# Nanobody variants against small ubiquitin-related modifier

The target is a metazoan small ubiquitin-related modifier (SUMO).

Target sequence: MAEEKKSDEHINLKVTGQDGSVVHFKIKKNTPLRKLMSAYCERTGVKMGSMRFRFDGQPINETDTPSQLDMEDGDAIDVFQQQTGGHFKYFMKS

Starting nanobody, numbered sequentially along the chain: DVQLQESGGGLVQAGGSLRLSCAASGSISSIDEMGWWRQAPGKEREFVARIKKNGKPMLADSVKGRFTISIDSAENTLALQMNRLKPEDTAVYYCFALKNKKYWGQGTQVTVSS

In silico complex, binder last:
Amino acid sequence: MAEEKKSDEHINLKVTGQDGSVVHFKIKKNTPLRKLMSAYCERTGVKMGSMRFRFDGQPINETDTPSQLDMEDGDAIDVFQQQTGGHFKYFMKS
Amino acid sequence: DVQLQESGGGLVQAGGSLRLSCAASGSISSIDEMGWWRQAPGKEREFVARIKKNGKPMLADSVKGRFTISIDSAENTLALQMNRLKPEDTAVYYCFALKNKKYWGQGTQVTVSS
């Protein structure tokens, strides 16, 4: 009973942009991360296909869930622009 | 604000070792995670390693078994021990700290010659 509540509980995730920005999301551990990716793109005004999302350096598939990737409350997802020929060097400055 | 200062970069032969350090100062009491990214010329930046406040490390597959990440909480210093270095490890290595935003250091060059 408590374990079912834990598996359905929301966790807080951070999505960190190239500029050092952090956007917070709350999501259930069994919800596909496509929802978070979609919400991020909508909130920041970018197209869904223009961004890549990574957790601990690994690409996130749209069907992955926080529980499948062993995400914990407070974990961070990194977001990058799709390669366009230029390279981002300025994200290393605050 | 958090200030980060990297050190320990340099030129080393393949097979050699380097130890990078990152000293954190400023508002450091609520940092959730610290780590390293690297960027080689003409390539995307690449995750190297991070360590959570609870001491839980994670390293990229490309460096597992060769690199070790650690933090000295008494000195507020993050370290990256890099062993068995390869030319492919050549990059600018950047320290980061995650808090209410992601703070970055200025970077330190690591060059591995064959």

Every structure and outcome described here is a computed prediction, not a laboratory measurement.

## L98G

In the starting design, the first parent, L98 of the binder's CDR3 rests against target K14. The mutation L98G removes its side chain.

Introduced into this binder, L98G is predicted to be a major setback for binding, and the parent is kept. The variant cannot be placed on the target with confidence. Glycine leaves nothing to cover the aliphatic stem of K14 and also makes the backbone more flexible, and either effect could account for the loss.

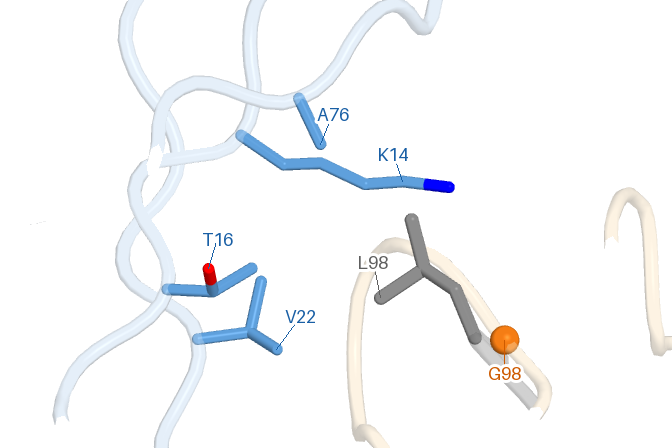
L98G laid onto the parent's pose, with the old side chain in gray, the new residue in orange and target K14, T16, V22 and A76 in blue. The close-ups each come from a single predicted structure, whose polar contacts are dashed; the text counts only contacts that most of the models share.

## K52Y

Binder K52, in CDR2, forms salt bridges with E72 and D75 in an acidic loop of the target. K52Y puts a neutral aromatic ring in its place.

Variant K52Y is predicted to be strongly affinity-lowering and is dropped. No reliable bound arrangement emerges. The likely cause is that tyrosine cannot offset the neighboring carboxylates as a flexible, positively charged lysine can.

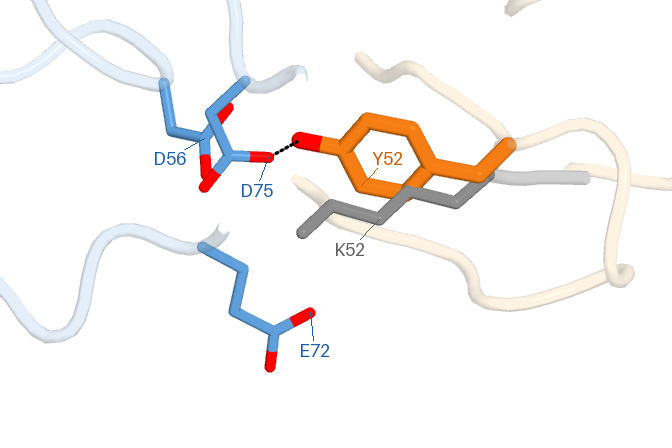
K52Y with target D56, E72 and D75.

## K102Q

In the binder's CDR3, K102 lies against target T16 and G20, shares a backbone-to-backbone hydrogen bond with G20 and forms a salt bridge with target D78. K102Q keeps a fairly long polar side chain but removes the charge.

If we introduce K102Q, the prediction is much looser binding, so K102 stays. The variant's position on the target is uncertain. Since glutamine could in principle make the same backbone bond, the loss probably lies in the side chain, particularly its pairing with D78.

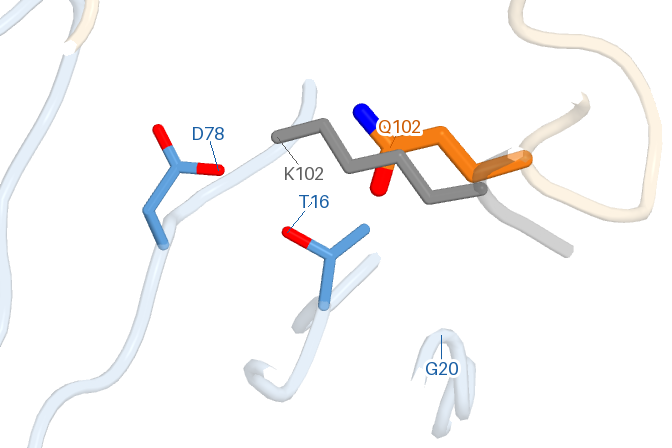
K102Q with target T16, G20 and D78.

## R50H

Binder R50, in CDR2, makes a salt bridge with target D56. R50H substitutes a shorter, mostly uncharged ring.

In this binder, R50H is a predicted setback for binding and is not kept. The modelled complex is too uncertain to assign new contacts. Histidine may lack the reach or orientation to engage D56.

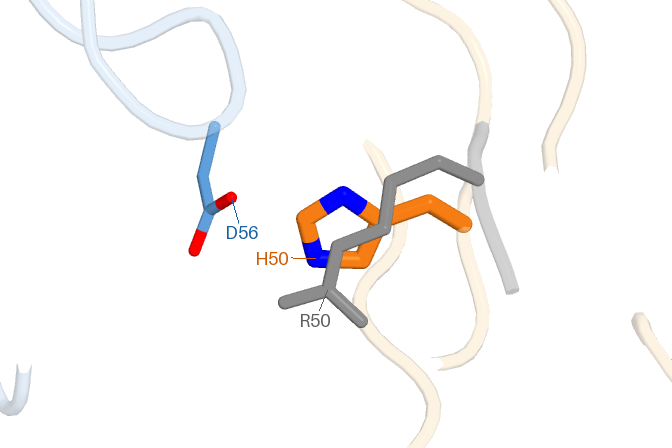
R50H with target D56.

## R50L, L98D and N100E

This variant changes binder R50, which pairs with target D56, and L98, which leans on target K14. It also changes N100 in CDR3, which only grazes target V22.

The variant is computed to be strongly affinity-lowering, and none of its mutations is carried forward. It has no dependable docked structure. Leucine cannot hydrogen-bond to D56, aspartate removes a nonpolar contact, and the binder becomes more negative opposite a largely acidic site. Any of these could contribute, and their shares cannot be separated.

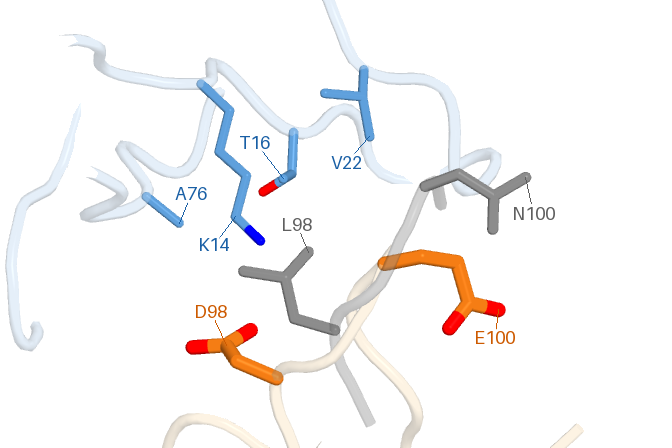
L98D and N100E with target K14, T16, V22 and A76.

## R50N

R50N replaces the CDR2 arginine that pairs with target D56 with a short, neutral amide.

With R50N, we expect about the same binding, and the parent keeps R50. N50 hydrogen-bonds to D56, and the binder shifts on the target. Binder K52 gains a salt bridge with D56, while both K52 and binder K56 lose theirs with target E72. Binder E33 also comes close to the like-charged D56.

A charge at position 50 is therefore not essential in the model. A polar contact, helped by the redirected lysine, seems able to substitute, although histidine apparently does not support the same rearrangement.

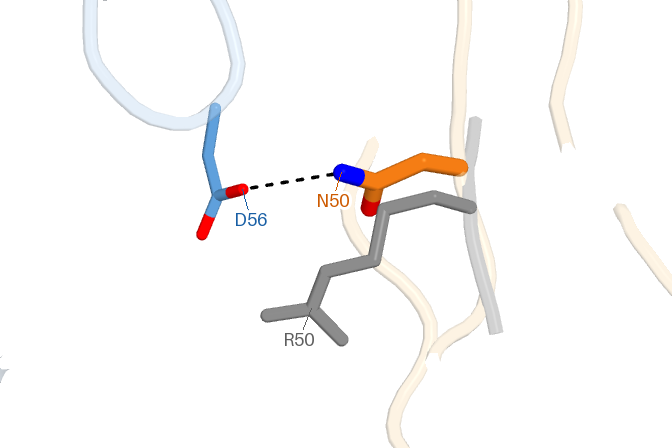
R50N with target D56.

## K56G, L98M and N100H

Binder K56, in CDR2, forms a salt bridge with target E72. It is mutated here along with L98, which contacts target K14, and N100, which brushes target V22.

Introduced together, these mutations are a predicted setback for binding, and the parent stands. G56 has no persistent contact with the target, M98 lies against both K14 and target T16, and H100 still only brushes V22. The lost salt bridge is a plausible cause, but no variant tests K56G alone.

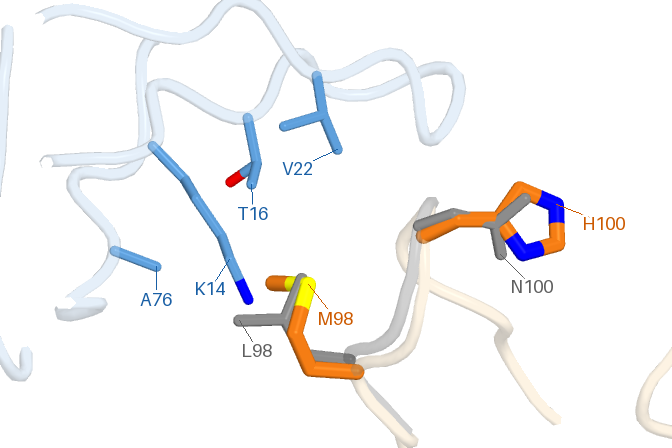
L98M and N100H with target K14, T16, V22 and A76.

## K52P

K52P replaces the CDR2 lysine that bridges target E72 and D75 with proline.

Variant K52P is modelled as strongly affinity-lowering and is set aside. No well-defined complex is obtained. Like tyrosine, proline removes the charge facing the acidic loop, and its constrained backbone may also distort CDR2.

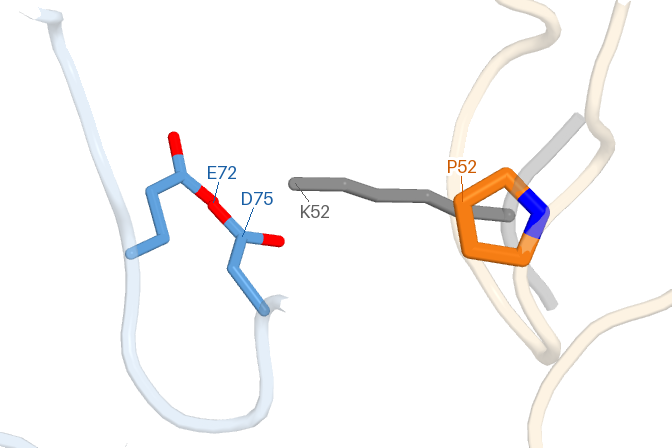
K52P with target E72 and D75.

## K101Y

Binder K101, in CDR3, makes only glancing contact with target G20 and V22. K101Y exchanges it for an aromatic residue.

If we introduce K101Y, we see tighter predicted binding, and this variant becomes the parent. Y101 settles against target G20 and S21. Glycine leaves the strand's backbone exposed, which probably suits a flat ring, and the lysine has no salt bridge to give up.

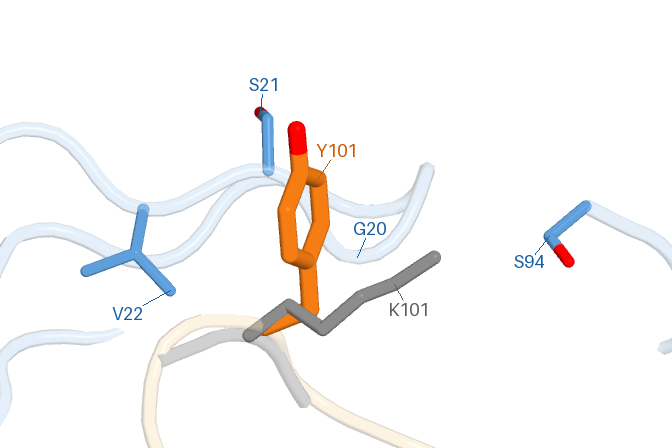
K101Y with target G20, S21, V22 and S94.

## K52Y in the K101Y parent

K52Y is now made in the parent carrying Y101, where binder K52 still pairs with target E72 and D75.

Introduced into this binder, K52Y is again a large predicted setback, and K52 is retained. This time the new contact can be seen: Y52 hydrogen-bonds to D75, with no contact to E72. A neutral hydroxyl appears to be a poor replacement for a charge shared between the acids.

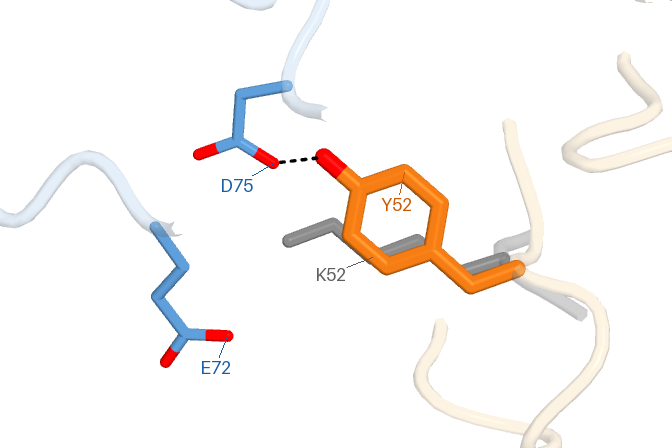
K52Y with target E72 and D75.

## I28V

Binder I28, in CDR1, has no lasting contact with the target. I28V shortens it by one carbon.

Variant I28V is predicted to be affinity-preserving, and the parent is unchanged. V28 also stays clear of the target, which fits the neutral result. Elsewhere, binder Y101 gains a hydrogen bond to the backbone of target D19, without evident benefit.

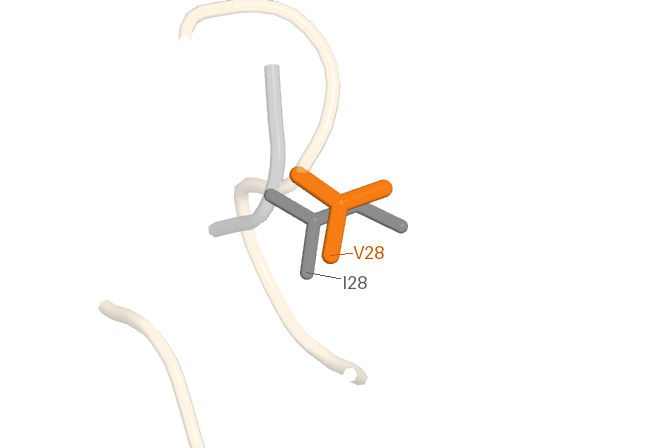
I28V, with no target residue near enough to be drawn.

## I31F

Binder I31 is another CDR1 residue with no consistent target contact. I31F gives it a larger, aromatic side chain.

With I31F, the expectation is tighter binding, and F31 joins Y101 in the parent. F31 does not engage the target either. Binder Y101 gains the hydrogen bond to the backbone of target D19, but that also happens with the neutral I28V, so the contacts do not explain the gain. An effect on the packing of the binder's own loops is possible.

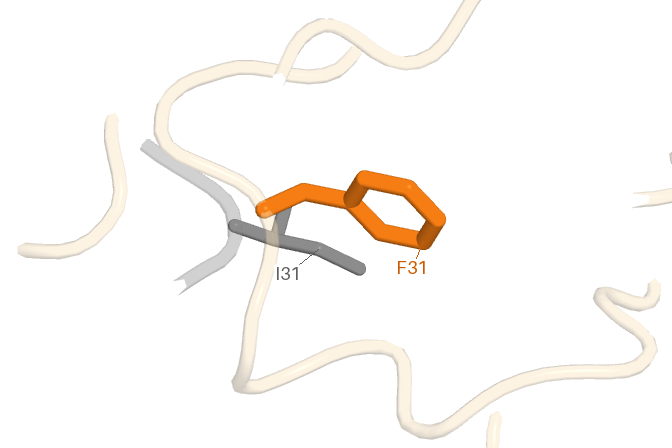
I31F, with no target residue near enough to be drawn.

## I28V, M58R and L98I

In the current parent, binder I28 remains away from the interface, M58 in CDR2 rests on target D56, and L98 now lies against target T16. This variant combines I28V, M58R and L98I.

Together, these mutations are a predicted improvement for binding, and all three pass into the parent. R58 forms salt bridges with target D56 and D70 and a hydrogen bond to the D70 backbone. I98 sits against target K14, while V28 has no stable contact.

Nearby, binder R50 gains a salt bridge with target D75, and binder K52 gains a hydrogen bond to the backbone of target D73. Binder E33 is no longer close to the like-charged D56, and the bond from Y101 to target D19 is lost. M58R offers the most direct explanation, since it places a cation among acids where methionine offers only packing, but its contribution is not isolated.

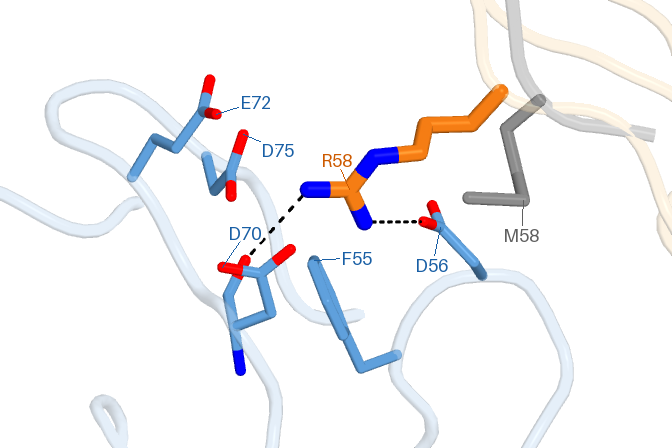
M58R with target F55, D56, D70, E72 and D75.

## N100Q

Binder N100 still just skims target V22. N100Q lengthens its amide side chain by one methylene.

Variant N100Q is computed to be affinity-preserving and is not adopted. Q100 makes the same marginal contact, suggesting that the extra reach finds no useful partner.

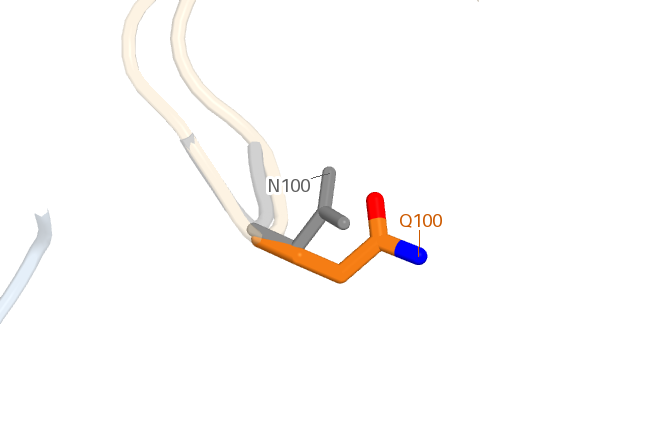
N100Q, with no target residue near enough to be drawn.

## N100D

N100D puts a negative charge at the same CDR3 position beside target V22, with little change in size.

If we introduce N100D, predicted binding holds steady, and the parent keeps N100. D100 scarcely contacts V22, while binder framework residue W104 picks up a contact with target F91. The charge is probably tolerated because this position lies at the edge of the interface.

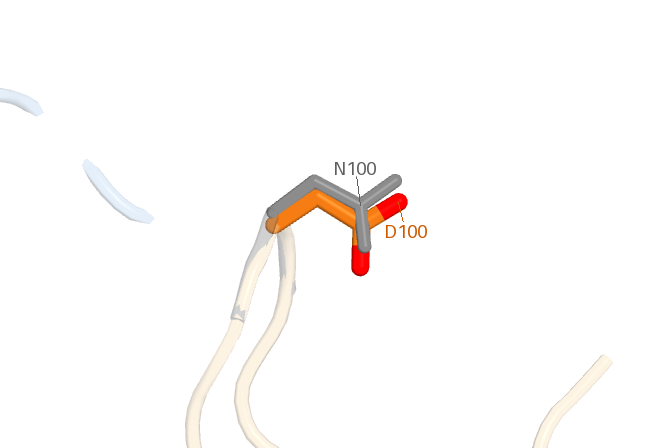
N100D, with no target residue near enough to be drawn.

## K52H

Binder K52 now bridges target E72 and D75 and also hydrogen-bonds to the backbone of target D73. K52H replaces it with histidine.

Introduced into this binder, K52H is a predicted setback for binding, so lysine stays. H52 rests against D75 and hydrogen-bonds to it, but the salt bridges and the bond to D73 are gone. As with tyrosine, a largely neutral ring engaging only D75 seems unable to match lysine's charge and flexibility.

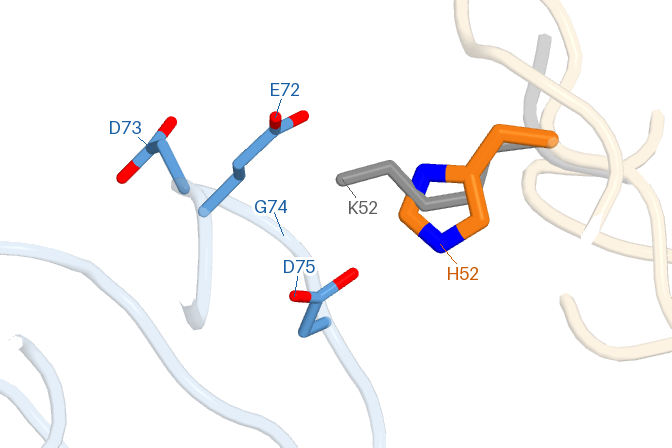
K52H with target E72, D73, G74 and D75.

## The design with I28V, I31F, M58R, L98I and K101Y

The best design of the series carries these five mutations. Its predicted binding is far better than that of the starting nanobody, and its interface is modelled with confidence.

Sequence: DVQLQESGGGLVQAGGSLRLSCAASGSVSSFDEMGWWRQAPGKEREFVARIKKNGKPRLADSVKGRFTISIDSAENTLALQMNRLKPEDTAVYYCFAIKNYKYWGQGTQVTVSS

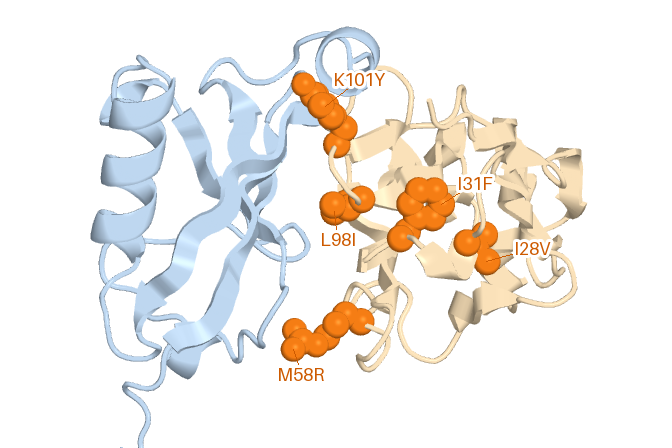
The whole complex, with the target in pale blue, the binder in pale orange and the side chains of I28V, I31F, M58R, L98I and K101Y as orange spheres.

## What this target wants from a binder

The predictions favor long, positively charged CDR2 side chains facing the target's acidic loop residues D56, D70, E72 and D75. Binder K52 is the clearest case, as tyrosine, proline and histidine all lower predicted affinity. Position 50 appears to need a suitable polar partner for D56: arginine and asparagine serve about equally in the starting design, while histidine does worse. R58 and K56 fit the preference for positive charge, though the evidence for both comes from combined mutations.

Along the target's strands, the predictions favor a CDR3 with an aliphatic residue at 98 against K14, tyrosine at 101 over G20 and S21, and lysine at 102 to pair with D78. Binder position 100 accepts asparagine, glutamine or aspartate. In CDR1, phenylalanine is favored over isoleucine at 31 for reasons the contacts do not reveal, and position 28 takes isoleucine or valine.

The rest of the modelled interface is untested by mutation. Binder D32 and E44 form salt bridges with target K14 and R54, respectively, and binder F47 covers target D56 and G57. Binder framework residues W37, Q39, R45, Y94 and W104 meet the target's hydrophobic F80, F88 and M92.

The predictions argue against removing the charge at binder position 52 or 102, placing histidine at 50, or cutting position 98 down to glycine.